Biochemist: The target is a STAS domain-containing protein from Alphaproteobacteria, and the binder is a nanobody. The site mixes greasy side chains, charges and exposed backbone, so the problem is to cover the grease without stranding polar groups.

The target is MRKERHMNRLVALPERLDHDAARDLHAELAIHRGFNLVIDGSSVRVVGALAAQVLVAAARDWGVQNTTLSVATSIAMKSDLERLGVLDELSIQEAI

The starting nanobody is QVQLVESGGGVVQPGRSLRLSCAASGSTSSIWEMGWYRQAPGKQRELVASINLLFGIINYADSVKGRFTISRDNSKNTMYLQMNSLKPEDTAVYYCYAQATVYGDSPFGRPKHYWGQGTQVTVSS

The two are predicted to dock like this:
């Protein structure tokens, strides 16, 4: 990989973060472990409990690695995370 | 597919200004980051300025802070770099870049990088 040190890594989330997506989410995020990562959740319409727990676990892991995990949320994604009681555990940045 | 075309480079005296333009075409709605890199002869390519379109965050290299301003005209899919108080050290080929989200077989989107052809900026006394 050419050294574009300022190139951000990104994972864009599908519209539905259901049970099946949660397993795939864990694997997708693992590719970027040890690097700063942007999660683009701006298209998300629903977040299931398992996917939310995967996001929380990732936020804790990135913190331990001294890397940043920045999450852009849709209105729906933020609402679901708040209802699931995990919003405060994530480093949510407001999408524009 | 995204195409990027730079313009506005040239030869100028120290202390003068130039404005670079980068016109984006194609699948521009999928772009989530744009910016400028530069490469001087014998040096590694370095970030000059970037705009993160997801968060609205702008970053500058320390060497250009206060002198260069990045901006974007969303209606024209055009990004600009206003370069004031130019110095000989700013001499380089300037490249526009963009990152766009693409999907393959995965439900998750991933970045793809696009580069312009480059435009020469020469600051010479």

Numbering is sequential along each chain, with no antibody scheme. How do they meet?

Structural biologist: The nanobody's CDR1 and framework hold the target's H6 to L10, CDR2 lies against strands near the target's C terminus, and CDR3 reaches a helix. Every structure and binding effect here is a computer prediction, not a measurement.

Biochemist: The start is our reference. Which way does binding move with S to N at position 106 and G to L at position 109, both in CDR3?

Structural biologist: Predicted binding deteriorates sharply, and no reliable pose emerges. In the reference, S106 only grazes the target's E28, while G109 makes a backbone hydrogen bond with the target's A12. A side chain may crowd that close approach, though the changes are not separated.

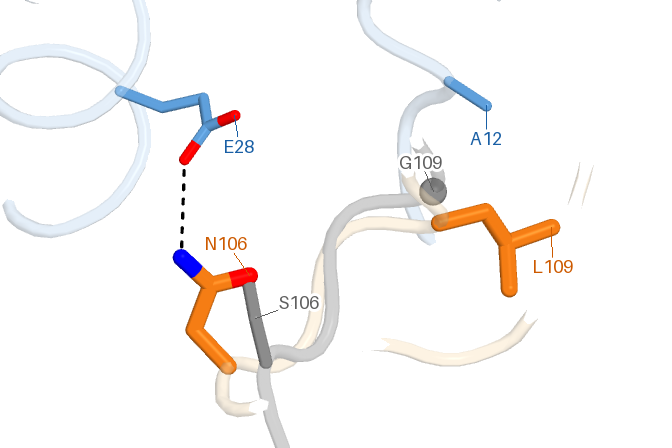
G to L at position 109 and S to N at position 106 near target A12 and E28, with old side chains gray, new ones orange and target residues blue. Only one of the repeated predictions is pictured each time, with dashes for its possible hydrogen bonds; the discussion ignores those that don't recur across predictions.

Biochemist: How is the interaction altered by F to Y at position 55 in CDR2, with T to V at position 101 and P to V at position 107 in CDR3?

Structural biologist: It is greatly diminished in the prediction. Y55 hydrogen-bonds to the target's A72 backbone and reaches E94, but loses phenylalanine's contacts with S70 and V71. V101 gains packing against target L10, and V107 covers P14 as proline does. Burying a hydroxyl may be costly, but the contacts leave so large a drop unexplained.

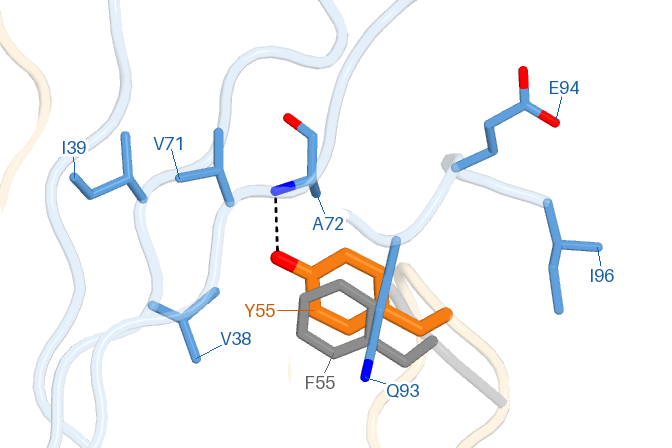
F to Y at position 55, with target V38, V71, A72, Q93 and E94.

Biochemist: What happens with L to Y at position 54 in CDR2, plus G to H at position 109 and H to K at position 113 in CDR3?

Structural biologist: Binding likely goes far down, and the complex cannot be placed with confidence. The reference's L54 rests on target D40 and pairs backbones with I96, while its H113 touches M7. Crowding at position 109 is again a suspect, among others.

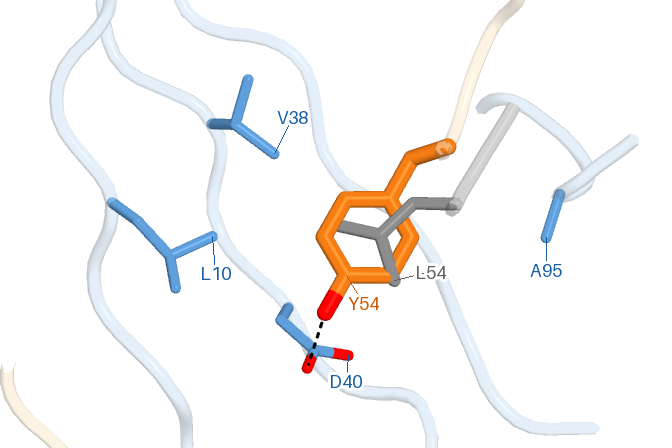
L to Y at position 54, with target L10, V38, D40 and A95.

Biochemist: Do F to L at position 55 and I to E at position 57, both in CDR2, make a weaker binder?

Structural biologist: No, a stronger one by prediction, and it becomes the reference. L55 keeps only the target's A72 and Q93, adding a hydrogen bond from its backbone to Q93. E57, like isoleucine, merely brushes Q93. The binder's E33 and Y37 gain hydrogen bonds to the backbone of target N8 and M7, so a smaller side chain may let the whole nanobody settle better.

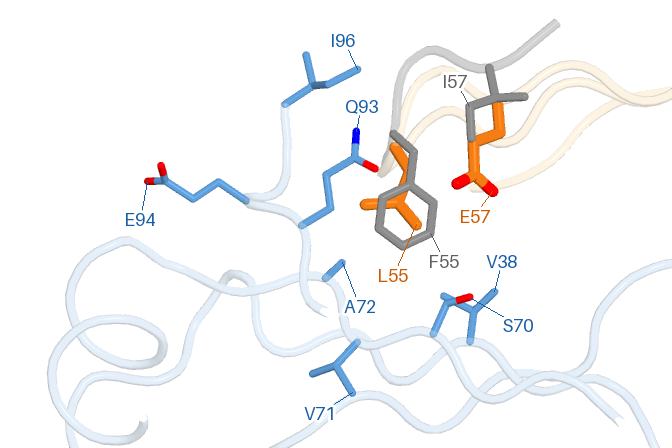
F to L at position 55 and I to E at position 57, with target V38, A72 and Q93.

Biochemist: Which direction follows E to I at position 33 in CDR1, L to F at position 54 and P to I at position 111 in CDR3?

Structural biologist: Steeply downward, as modelled. Isoleucine cannot replace E33's hydrogen bonds to target N8, and the framework's hold on H6 and M7 loosens too. F54 reaches target L10 and V38 but loses the I96 backbone bond, while I111 still touches L10. The added grease seems poor compensation for those polar links.

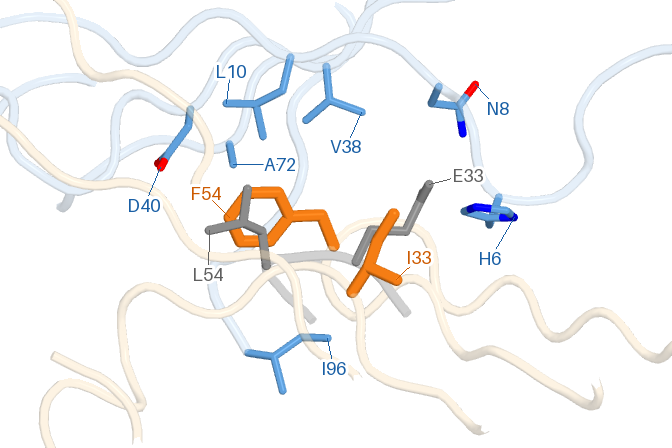
L to F at position 54 and E to I at position 33, with target N8, L10, V38, D40 and I96.

Biochemist: How do N to R at position 52 in CDR2 and F to G at position 108 in CDR3 alter the interaction?

Structural biologist: It is predicted to be severely diminished, with no dependable pose. The reference's F108 lies among target V11, L13, P14, D24, L25 and E28, and glycine would leave that hollow empty. Arginine might also crowd target N8 and V38, which N52 hardly reaches.

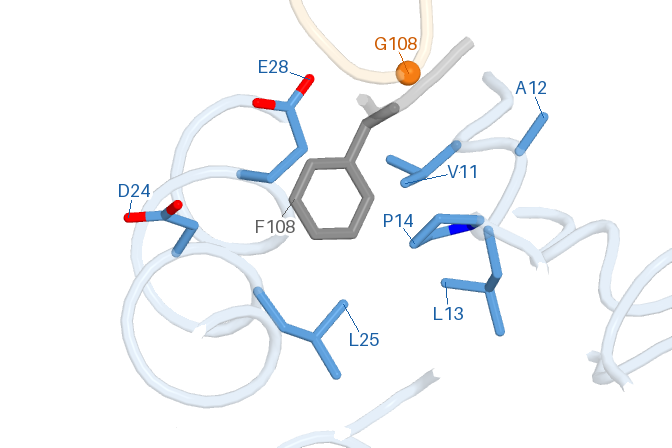
F to G at position 108, with the variant laid onto the reference's pose beside target L13, P14, D24, L25 and E28.

Biochemist: What happens with L to S at position 53 and L to I at position 54 in CDR2, plus Y to L at position 103 in CDR3?

Structural biologist: Binding likely falls a long way. S53 stays marginal, I54 keeps target D40 and I96 while adding V38, and L103 loses tyrosine's faint touch on A12. Elsewhere, the binder's L55 loses its Q93 hydrogen bond, P107 leaves P14 and F108 leaves L13. Both loops may shift, but no single cause stands out.

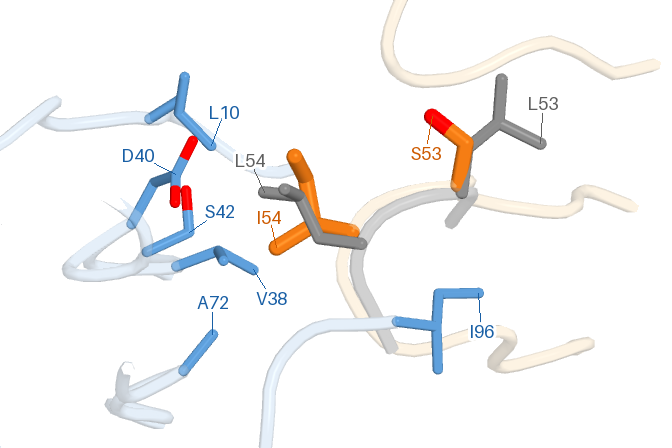
L to I at position 54 and L to S at position 53, with target V38, D40 and I96.

Biochemist: Do L to K at position 55 and F to I at position 108 weaken binding?

Structural biologist: Yes, the prediction is weaker. K55 abandons target A72 and Q93 for I96, I108 no longer reaches V11 or L13, and the binder's E33 loses its hydrogen bonds to N8. Isoleucine probably fills the hollow less fully than a ring, and lysine's charge may suit its patch poorly.

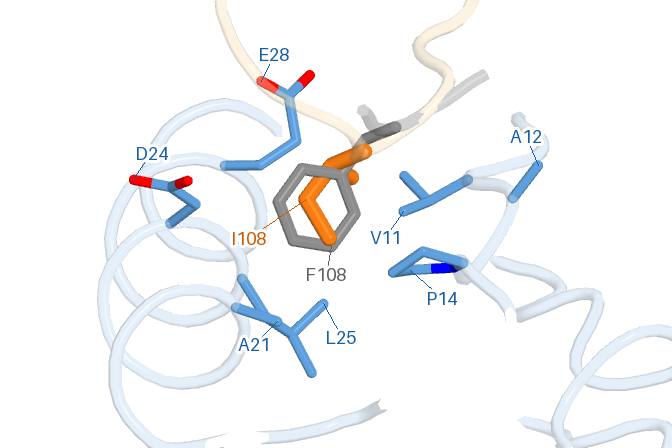
F to I at position 108, with target V11, P14, D24, L25 and E28.

Biochemist: Which way does binding go with P to G at position 107 and H to P at position 113, both in CDR3?

Structural biologist: Upward in the prediction, so this becomes the reference. G107 gives up most of proline's contact with target P14, P113 keeps M7, and the binder's Y103 now rests on A12. The contacts hardly explain the gain. Perhaps freeing one part of the loop and stiffening another favors its bound shape.

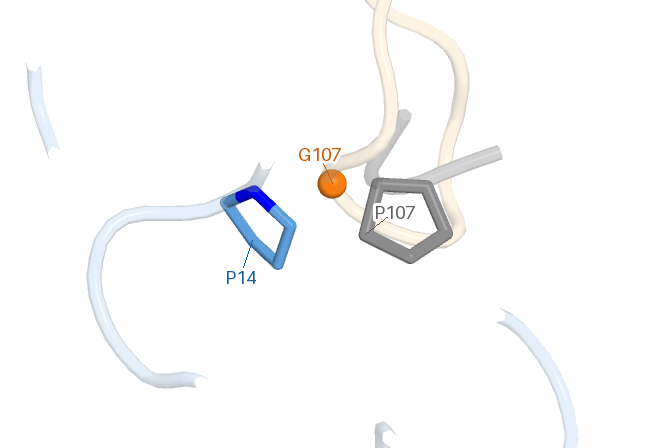
P to G at position 107, beside target P14.

Biochemist: How is the interaction altered by L to W at position 54, L to K at position 55 and P to G at position 111?

Structural biologist: It is diminished in the model. W54 spreads over target L10, V38, D40, A72, Q93 and I96, but loses the I96 backbone bond. K55 scarcely reaches Q93, and G111 swaps packing on L10 for a backbone hydrogen bond. Broader coverage apparently fails to repay what the leucines provide.

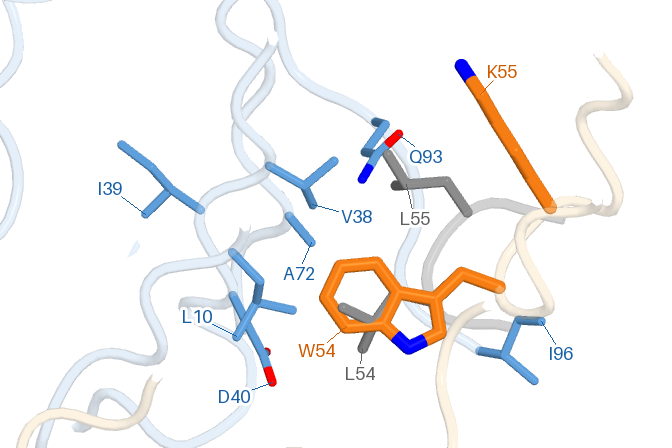
L to W at position 54 and L to K at position 55, with target V38, D40, A72, Q93 and I96.

Biochemist: What happens with W to V at position 32 in CDR1 and R to Y at position 110 in CDR3?

Structural biologist: Binding likely drops heavily. V32 lacks tryptophan's reach to target N8 and L10, and neighboring E33 lets go of N8. Y110 touches target V11 and hydrogen-bonds to E28, but arginine's salt bridge to E28 is gone. Either loss could matter.

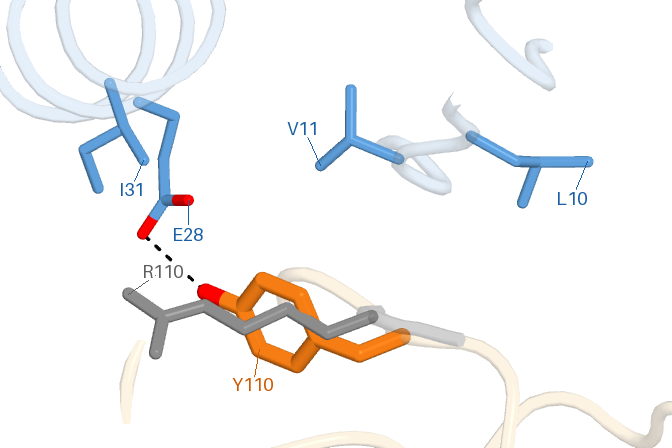
R to Y at position 110, with target V11 and E28.

Biochemist: Within CDR3, do T to W at position 101, F to W at position 108 and P to A at position 111 make a weaker binder?

Structural biologist: Yes, much weaker by prediction. W108 occupies the same hollow, trading target A21 for V11, while W101 and A111 only skim L10. The binder's Y103 leaves A12 and P113 leaves M7, suggesting that the added bulk distorts the loop.

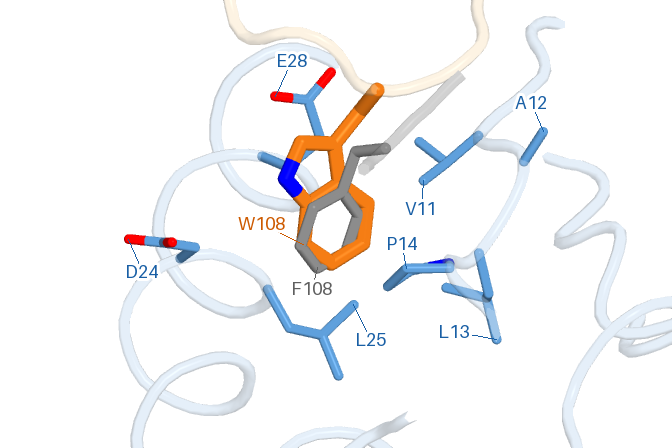
F to W at position 108, with target V11, L13, P14, D24, L25 and E28.

Biochemist: Which direction does binding take with Y to E at position 97, at the base of CDR3, and F to R at position 108?

Structural biologist: Predicted binding deteriorates badly. R108 withdraws from the hollow and just grazes target D24, so the nearby acids seem no substitute for hydrophobic burial. E97 still touches target M7, but puts a charge against a nonpolar side chain, and the binder's Y37 loses its hydrogen bond there.

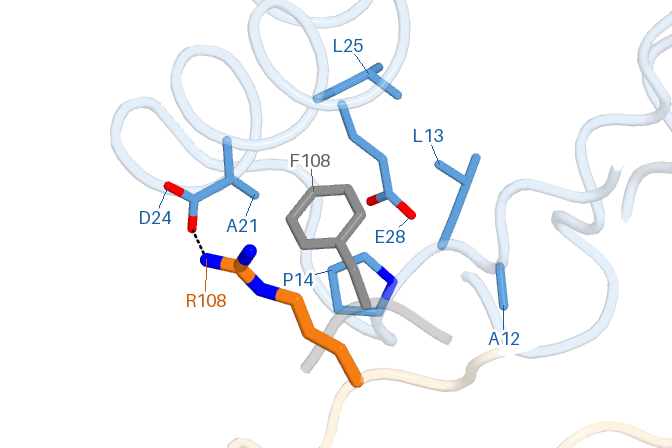
F to R at position 108, with target L13, P14, D24, L25 and E28.

Biochemist: How do N to L at position 52, Y to R at position 103 and P to A at position 111 alter the interaction?

Structural biologist: It is enhanced in the prediction, making this the reference. R103 trades packing on target A12 for a hydrogen bond to the L13 backbone, and the binder's F108 now reaches L17 as well. L52 and A111 make only glancing contact. Arginine may brace the loop, though the credit cannot be divided.

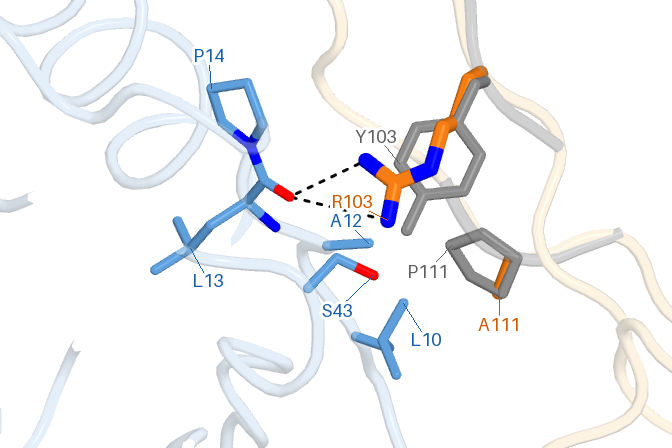
Y to R at position 103 and P to A at position 111, with target L10, A12 and L13.

Biochemist: What happens with R to K at position 103 and G to D at position 109?

Structural biologist: Binding likely goes far down. K103 keeps the charge but finds no lasting partner, and D109 loses the backbone bond to target A12. As with leucine and histidine, a side chain at position 109 may obstruct the approach, although none is tried alone.

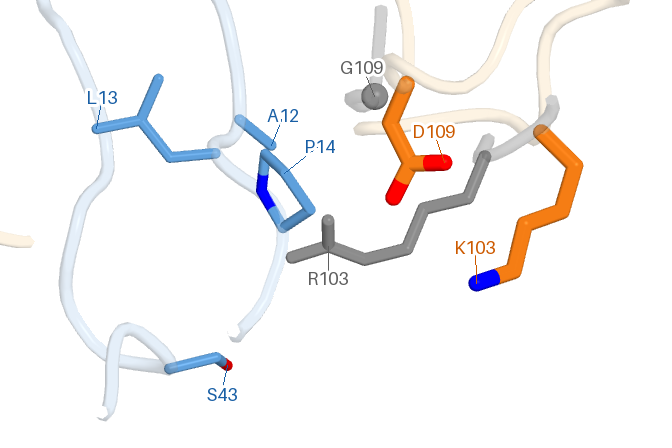
G to D at position 109 and R to K at position 103, with target A12 and L13.

Biochemist: Do S to F at position 106 and A to P at position 111 weaken binding?

Structural biologist: Yes, the predicted loss is large. F106 forfeits serine's light touch on target P14 and D24, P111 barely meets L10, and the binder's F108 slips from L17 and A21. Earlier references tolerate P111, so I suspect the unpartnered ring, though context may matter.

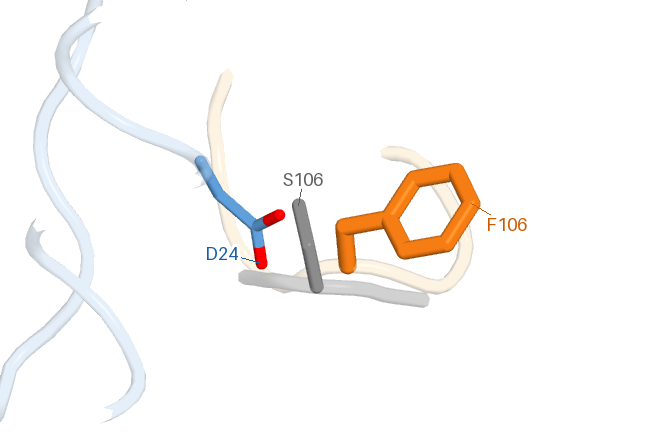
S to F at position 106, near target D24.

Biochemist: Which design is best overall?

Structural biologist: The standing reference, which carries L52, L55, E57, R103, G107, A111 and P113. It is predicted to bind far better than the start, with a confidently modelled interface.

Its sequence is QVQLVESGGGVVQPGRSLRLSCAASGSTSSIWEMGWYRQAPGKQRELVASILLLLGEINYADSVKGRFTISRDNSKNTMYLQMNSLKPEDTAVYYCYAQATVRGDSGFGRAKPYWGQGTQVTVSS

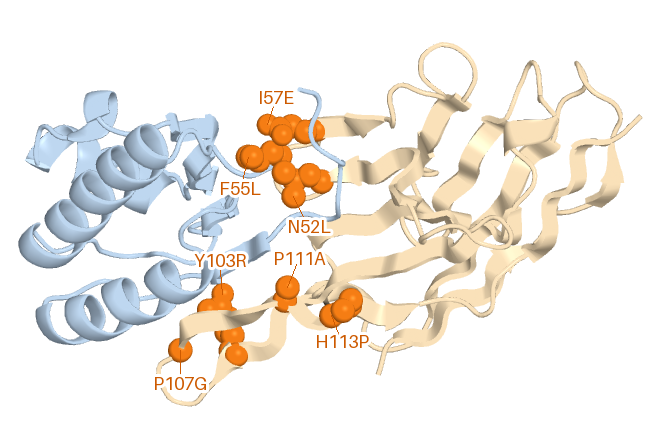
The whole final complex, with the target pale blue, the binder pale orange and side chains that differ from the start as orange spheres.

Biochemist: So what does this target want from a binder?

Structural biologist: The predictions favor phenylalanine at binder position 108, in the hollow lined by target L13, P14, L17 and L25. Around it they favor G109 pairing with the A12 backbone, R110 opposite E28 and R103 reaching the L13 backbone. The target's M7 to L10 stretch suits the binder's aromatic W32, Y37, Y97 and W115, with E33 and Q99 supplying hydrogen bonds to N8. In CDR2, leucines at positions 54 and 55 fare best against target D40, A72, Q93 and I96.

The changes come in groups, so each preference is an inference. Still, the predictions argue against any side chain at binder position 109, charge or a different size at 108, bulk at 106, lysine at 55, and large rings at 54 that gain packing at the expense of a backbone hydrogen bond.